# Nanobody design against a RAMA domain-containing protein

The target is a RAMA domain-containing protein from Actinomadura.

Target sequence: MIGFGDDPNSVLRRLAGLNATVSPRVGNRVEDQPNEHKDGKLLPLIEAGRLRAGDMLIWRRPRKKETYRATVTERGCIRLEDGEVFTDPSPAAAKLAGQQTNGWDAWKFDGTKLNDLK

Starting nanobody (both chains numbered sequentially, with no antibody scheme): QVQLQESGGGLVQPGGSLRLSCAASGDISSIIWTGWYRQAPGHQRELVAVKNRRGSTDYTESVKGRFTISRDNARKMVYLQMNSLKPEDTAVYYCNAVSYAGGYPNGPLIDYWGQGTQVTVSS

Structure prediction before any mutation:
Amino acid sequence: MIGFGDDPNSVLRRLAGLNATVSPRVGNRVEDQPNEHKDGKLLPLIEAGRLRAGDMLIWRRPRKKETYRATVTERGCIRLEDGEVFTDPSPAAAKLAGQQTNGWDAWKFDGTKLNDLK
Amino acid sequence: QVQLQESGGGLVQPGGSLRLSCAASGDISSIIWTGWYRQAPGHQRELVAVKNRRGSTDYTESVKGRFTISRDNARKMVYLQMNSLKPEDTAVYYCNAVSYAGGYPNGPLIDYWGQGTQVTVSS
Repeated sequence: MIGFGDDPNSVLRRLAGLNATVSPRVGNRVEDQPNEHKDGKLLPLIEAGRLRAGDMLIWRRPRKKETYRATVTERGCIRLEDGEVFTDPSPAAAKLAGQQTNGWDAWKFDGTKLNDLK
Repeated sequence: QVQLQESGGGLVQPGGSLRLSCAASGDISSIIWTGWYRQAPGHQRELVAVKNRRGSTDYTESVKGRFTISRDNARKMVYLQMNSLKPEDTAVYYCNAVSYAGGYPNGPLIDYWGQGTQVTVSS
């Protein structure tokens, strides 16, 4: 659990007493998220001004009654709610769906598919 | 910690309107999204509307054109204007705020919730 440079207790401060929902356990260790420092497939969209780090991506699956949330990282990767970082939106979507999934059509920013922001 | 307090729920006839309010306090500078969820008896809590810090929004299909999420950053308030209410909108509505764990832009997400406010639409 302990990553270099960070105190795990400061990252793991309990917020659950005031929260209604307990998030899945996630690692915040820099070494456990090696993709965080890699250039992701969304980086050209950041460079073009179509996305920014911290932007919210949403994937709604109405037939499954599921909604997934993710963020754009500084280098154009996608971070899932559990903290796992993917350089490509498709493997991120596939993990959540449990099957091959085109993440460029699944993930949307402001109602627009990532594929349509190209 | 972030605290959220909802208000504005109530009983309303079909076709009516309500405005829900959510006051946010605490370490709100780390909040990257605010939103509204709802939960009807026997159903899972569902996302109704969300607004990120840059103003981008998303709505569940059943409320598009009828509900509007807005934010007053100076007063630290989030609102949900609900127009043309239908009986199927009856639920407990929860204010939601999301931050990065540890306050960093690359950490996992943490959800904060209010206590909920009941909206009842009955003929």

All structures and binding effects here are model predictions, and experiments might show otherwise.

## CDR3 and the surface around target Arg69

The first candidate is L109F. Binder Leu109, in CDR3, lies against target Glu81 and makes a backbone hydrogen bond to Ser23. If L109F is engineered into this binder, the target is predicted to find it a far tighter partner. The pose shifts, the ring rests on target Arg69, Ala70, Thr71 and Glu81, and the main chain pairs with that of Ser23 and Glu81. Binder Val50 also reaches target Ile58, and binder Pro108 reaches Asp82. The flat ring probably covers a patch that leucine leaves open. This design becomes the incumbent.

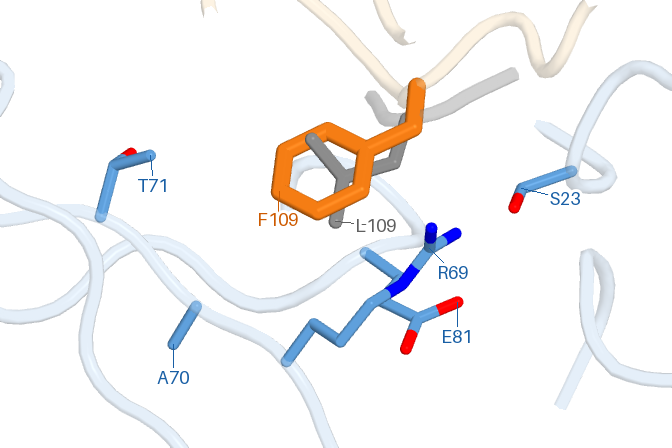
L109F among target Ser23, Arg69, Ala70, Thr71 and Glu81, with the old side chain gray, the new one orange and target residues blue. Dashes in these pictures mark polar contacts in a single prediction; some don't hold up in repeat predictions, and the text doesn't count them.

In the incumbent, CDR3 Asp111 forms a salt bridge with target Arg69 and pairs backbones with Thr21. If D111Q were made, binding would probably be severely compromised. The variant finds no reliable pose, so its contacts cannot be read. Glutamine can hydrogen-bond but has no charge, which suggests that the ion pair matters.

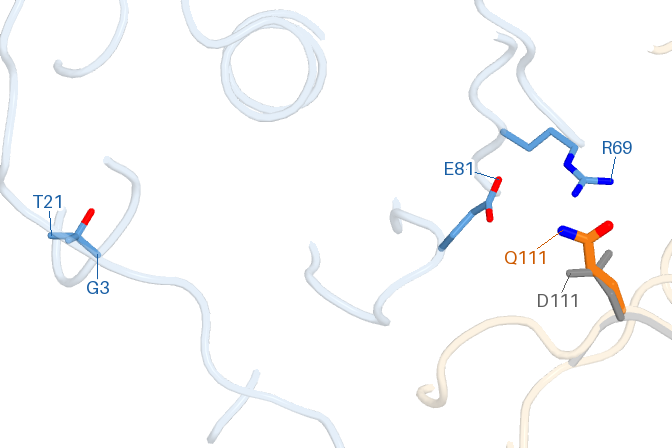
D111Q with target Thr21, Arg69 and Glu81.

Binder Val98, at the base of CDR3, only grazes target Arg69. V98I: a much worse binder, by prediction. Isoleucine does press against Arg69, but the pose moves. Binder Val50 and Asn52 leave target Met56, and binder Asp58 stops packing against Ile58. The extra carbon may act as a wedge, gaining a local contact at the expense of CDR2.

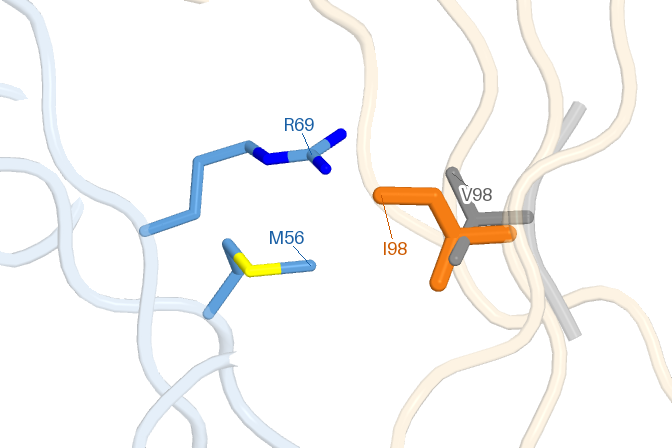
V98I with target Met56 and Arg69.

F109Y adds a hydroxyl to the binder ring that covers target Arg69, Ala70, Thr71 and Glu81. It is likely a major setback for predicted binding. Tyrosine keeps Arg69 and Glu81 and hydrogen-bonds to the Thr71 backbone, but gives up the packing on Ala70 and Thr71 and the backbone pairing with Ser23. Binder Leu47 gains target Ile58 as Val50 loses it, and Pro108 leaves target Arg25. Accommodating the hydroxyl seems to unseat the ring.

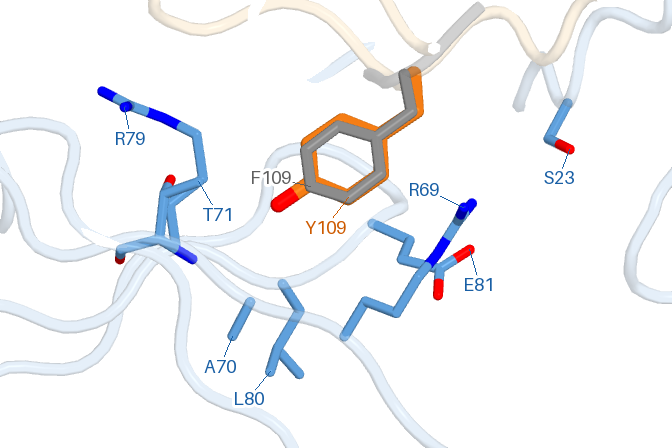
F109Y with target Ser23, Arg69, Ala70, Thr71 and Glu81.

F109Q exchanges the same ring for a flexible amide. Should it be made, recognition of the target is expected to deteriorate sharply. Glutamine merely brushes target Thr71, and in the shifted pose binder Leu47 and Val50 lose target Arg60 and Ile58. The ring apparently helps position the whole nanobody.

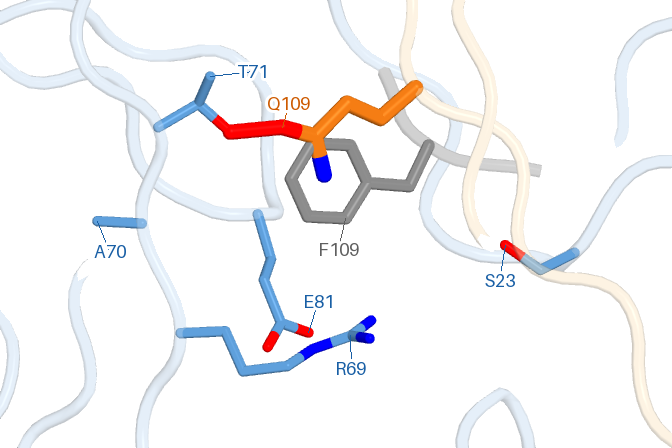
F109Q with target Ser23, Arg69, Ala70, Thr71 and Glu81.

F109S puts a small polar side chain in place of that ring. When it is modeled, the complex is strongly destabilized. Serine hydrogen-bonds to target Ser23 through both side chain and backbone, and binder Tyr104 picks up target Ala53 and Gly54. However, the ring's patch is vacated, and binder Leu47 and Val50 again lose their partners. Hydrogen bonds seem a poor substitute for buried surface here.

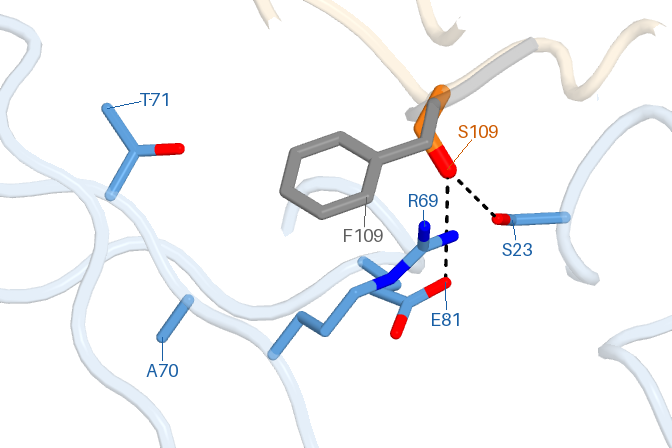
F109S with target Ser23, Arg69, Ala70, Thr71 and Glu81.

With F109R, the ring lying between target Arg69 and Glu81 gives way to a long cation. If this is engineered into the binder, the target is expected to find it a far looser partner. No dependable pose emerges. Arginine could in principle pair with Glu81, but would also sit beside Arg69. Together, the variants at 109 suggest a need for a broad, flat side chain without a polar tip, and the incumbent keeps phenylalanine.

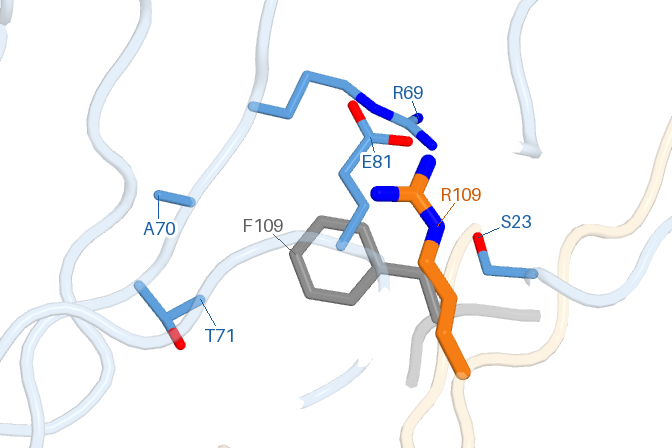
F109R laid onto the earlier design's pose, with target Ser23, Arg69, Ala70, Thr71 and Glu81.

D111K reverses the charge of the binder aspartate that pairs with target Arg69. If it were made, modeled binding would probably be badly compromised. As with glutamine, the binder has no trustworthy placement. Both mutations remove the carboxylate, so its loss is the simplest shared explanation, and lysine may add repulsion.

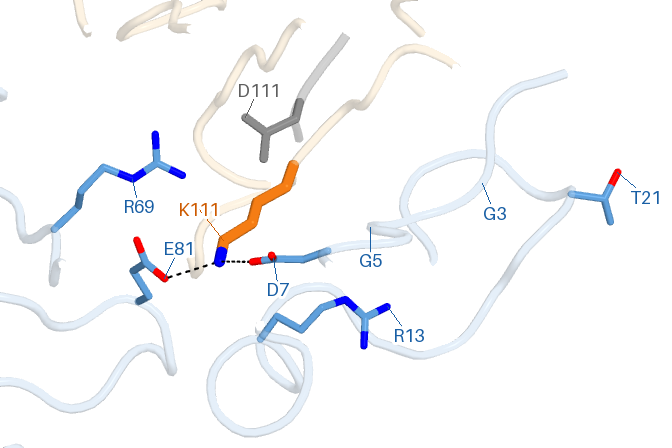
D111K with target Thr21, Arg69 and Glu81.

## CDR2 and the surface around target Met56

Binder Asp58 packs against target Ile58 and forms a salt bridge with Arg60. D58Y: a worse binder, as computed. Tyrosine keeps Ile58 but cannot form the bridge, and the pose shifts. Binder Glu46 and Thr60 now engage target Arg60, while Leu47 moves from Arg60 to Thr67 and Val50 loses Ile58. The new contacts apparently repay only part of the loss.

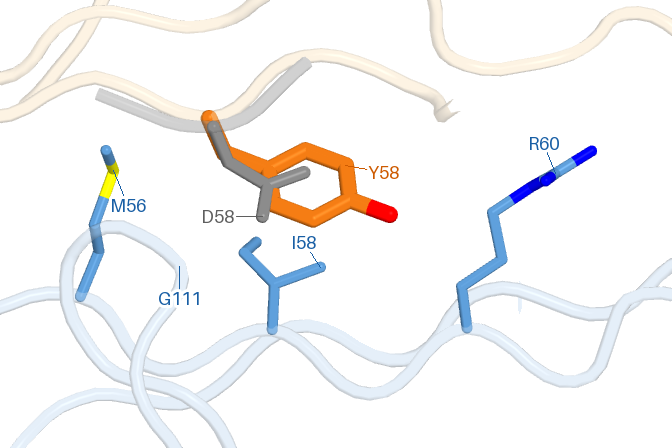
D58Y with target Met56, Ile58, Arg60 and Gly111.

Binder Ser56 sits against the target's Phe109 and Asp110. S56L is likely a large setback in predicted affinity. Leucine touches only the phenylalanine. Binder Thr57 loses its backbone hydrogen bond to target Asp110, and Val50 loses Ile58. A branched, nonpolar side chain may push this stretch of CDR2 away from the acidic loop.

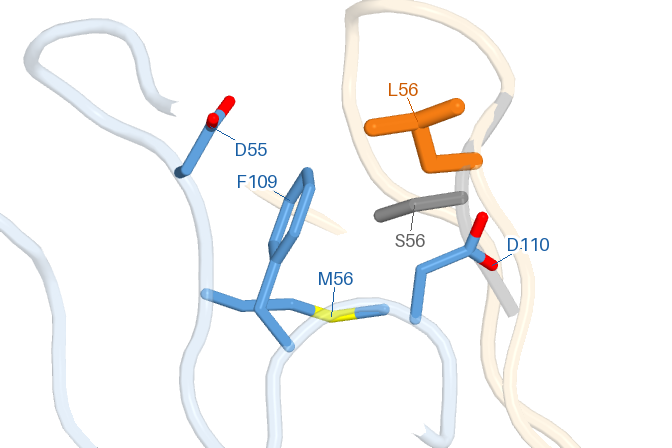
S56L with target Asp55, Met56, Phe109 and Asp110.

S56R replaces the same serine, beside target Phe109 and Asp110, with a longer, charged residue. Should it be made, recognition is predicted to continue essentially unaltered. Arginine retains target Phe109 and forms a salt bridge with Asp55, but also approaches target Arg52. Binder Val50 loses Ile58 and Pro108 loses Ser23, while the Thr57 bond survives. Gains and losses seem to cancel, and size alone cannot explain the leucine result. Serine stays.

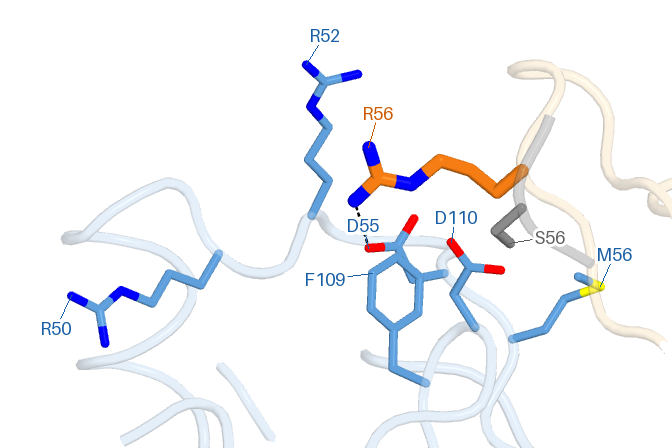
S56R with target Arg52, Asp55, Met56, Phe109 and Asp110.

Binder Asn52 rests on target Met56. When N52D is modeled, the complex is stabilized. The pose adjusts, and aspartate keeps the packing while accepting a hydrogen bond from the Met56 backbone. Binder Ser56 gains a bond to the backbone of target Asp110. These bonds plausibly outweigh the like charge of nearby target Asp55. The incumbent now carries L109F+N52D.

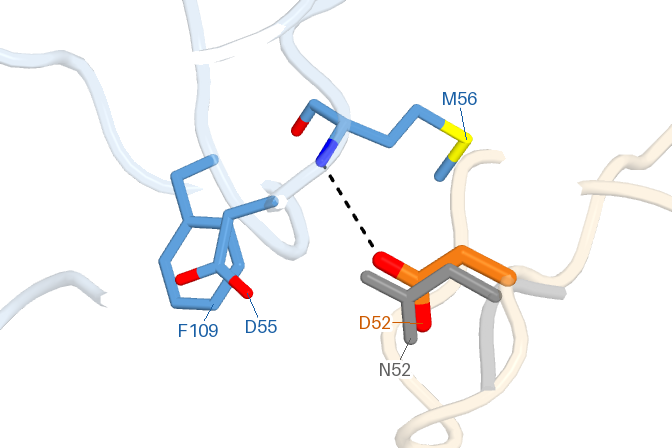
N52D with target Asp55, Met56 and Phe109.

Binder Thr57 hydrogen-bonds to target Asp110 through its backbone. If T57Y is engineered into the incumbent, the target is predicted to find it a much looser partner. That bond persists, but the ring gains no contact, the pose shifts, and binder Asp52 loses its bond to the Met56 backbone. Even a residue that binds through its main chain can apparently disturb its neighbors when enlarged.

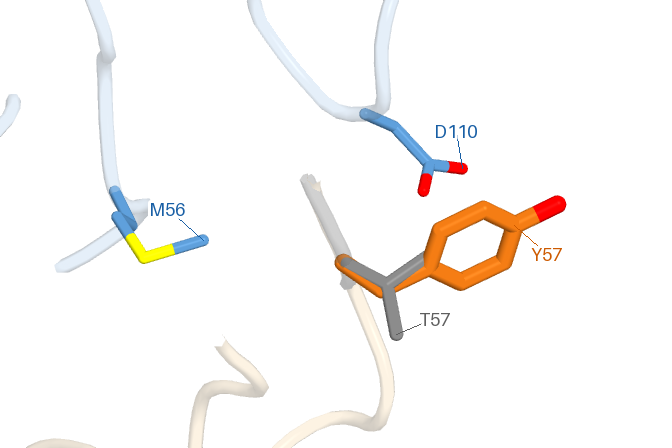
T57Y with target Met56 and Asp110.

## The edges of the interface and the base of CDR3

Binder Pro105, in CDR3, makes a backbone hydrogen bond to target Arg79. If P105R were made, predicted binding would probably be about untouched. Arginine keeps that bond, forms a salt bridge with target Glu74 and bonds to the Ala53 backbone. In the shifted pose, binder Tyr100 packs against target Thr71. The contacts do not explain the lack of gain, though losing proline's rigidity may offset them. The mutation is not kept.

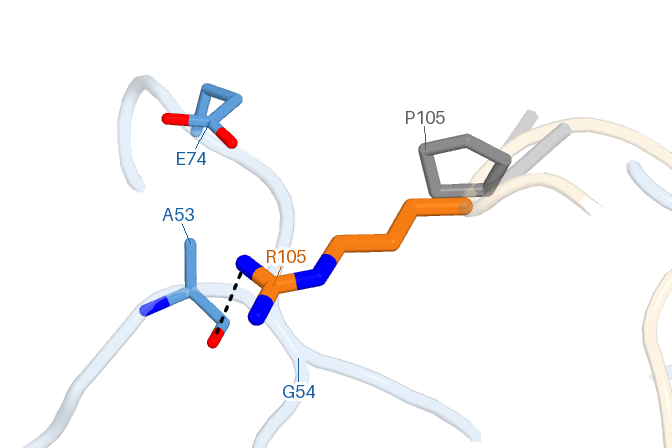
P105R with target Ala53, Gly54 and Glu74, the old binder laid onto the new pose.

Binder Asn106 lies against target Val30 and hydrogen-bonds to its backbone. N106G: no real change in computed binding. The pose moves, glycine only skims target Arg79 and Gly83, and binder Pro105 loses its bond to Arg79. These loop contacts probably contribute little, and the incumbent stands.

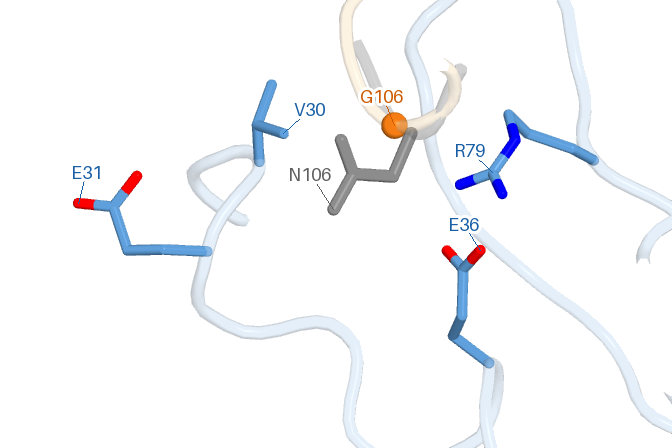
N106G with target Val30, Glu31, Glu36 and Arg79.

At the edge of CDR2, binder Ser56 now both touches target Phe109 and Asp110 and bonds to the Asp110 backbone. S56A is likely a wash for predicted binding. Despite a shift in pose, alanine keeps the packing on both residues without the hydrogen bond. The hydroxyl therefore looks dispensable, which suggests that N52D owes its benefit to something other than this bond. Serine remains.

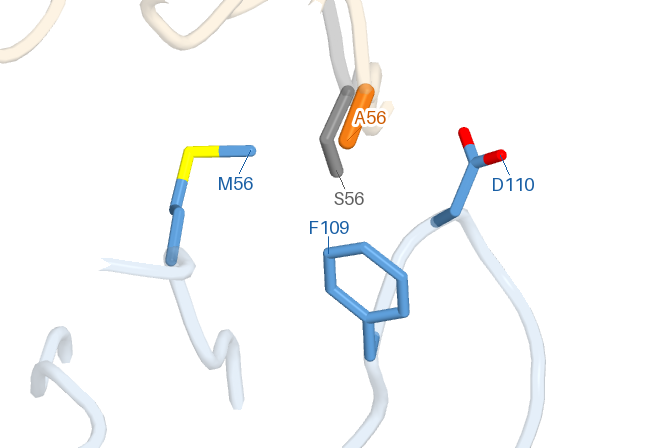
S56A with target Met56, Phe109 and Asp110.

Binder Asn96, at the base of CDR3, makes only glancing contact with target Arg69. Should N96E be made, recognition is expected to deteriorate greatly. Glutamate forms a salt bridge with Arg69, and the pose shifts. That contact alone does not account for the loss. Burying another carboxylate near an arginine already paired with binder Asp111 may cost more than it returns.

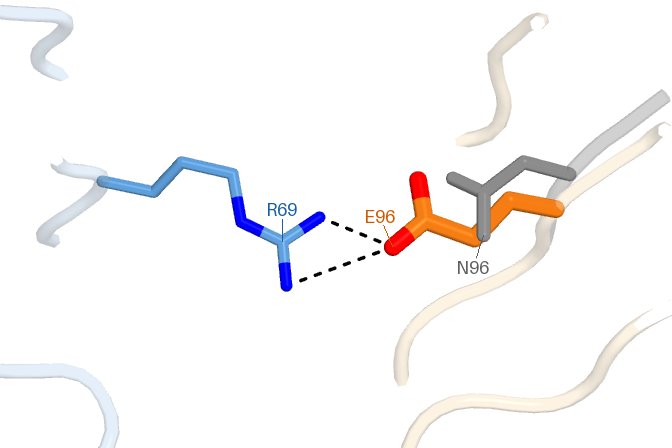
N96E with target Arg69.

N106D puts a negative charge on the binder residue that contacts target Val30. When it is modeled, the complex is essentially unaffected. In a shifted pose, aspartate leaves Val30, lies against target Arg79 and comes near the like-charged Glu36. As with glycine, the position appears tolerant, and the incumbent is unchanged.

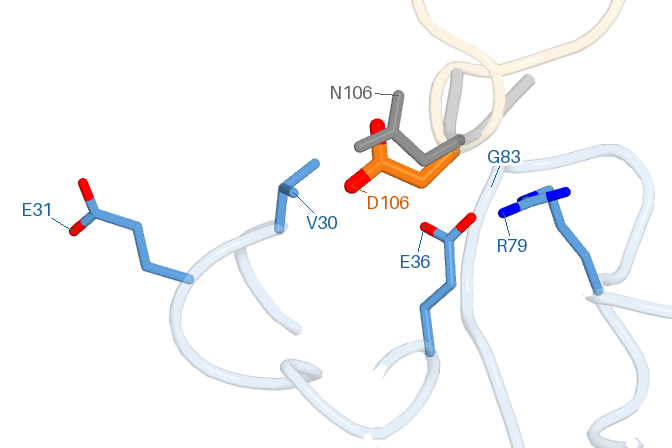
N106D with target Val30, Glu31, Glu36, Arg79 and Gly83.

## The whole interface

The best design is L109F+N52D. It has a confidently modeled interface and is predicted to bind far better than the starting nanobody.

Final sequence: QVQLQESGGGLVQPGGSLRLSCAASGDISSIIWTGWYRQAPGHQRELVAVKDRRGSTDYTESVKGRFTISRDNARKMVYLQMNSLKPEDTAVYYCNAVSYAGGYPNGPFIDYWGQGTQVTVSS

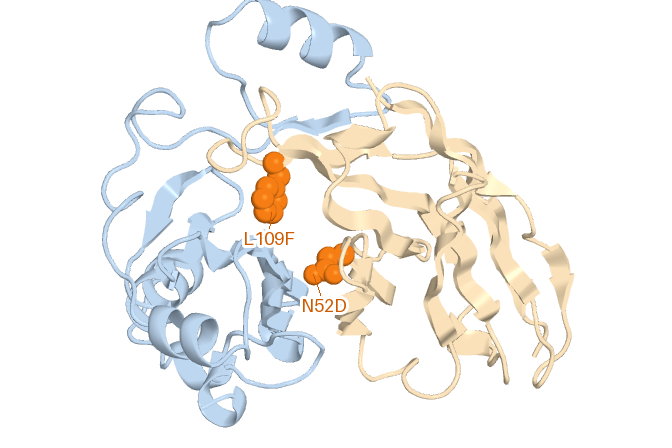
The final complex, with the target pale blue, the binder pale orange and the side chains that differ from the start as orange spheres.

The predictions favor a binder that holds two surfaces at once. In CDR3, they favor phenylalanine at 109, lying over target Arg69, Ala70, Thr71 and Glu81, and aspartate at 111 to pair with Arg69. Both positions also make backbone bonds to the target. In CDR2, they favor aspartate at 52 for the target Met56 backbone and aspartate at 58 for Arg60. Binder Trp33 and Val50 supply packing around target Met56, although neither is varied here.

Binder position 56 accepts serine, alanine or arginine, and the changes tried at 105 and 106 make little predicted difference. The predictions disfavor polar replacements at 109, loss of the acid at 111 or 58, leucine at 56, tyrosine at 57, and added bulk or charge at 98 and 96 beside target Arg69. On this target, a new contact appears worthwhile only when the rest of the interface stays well seated.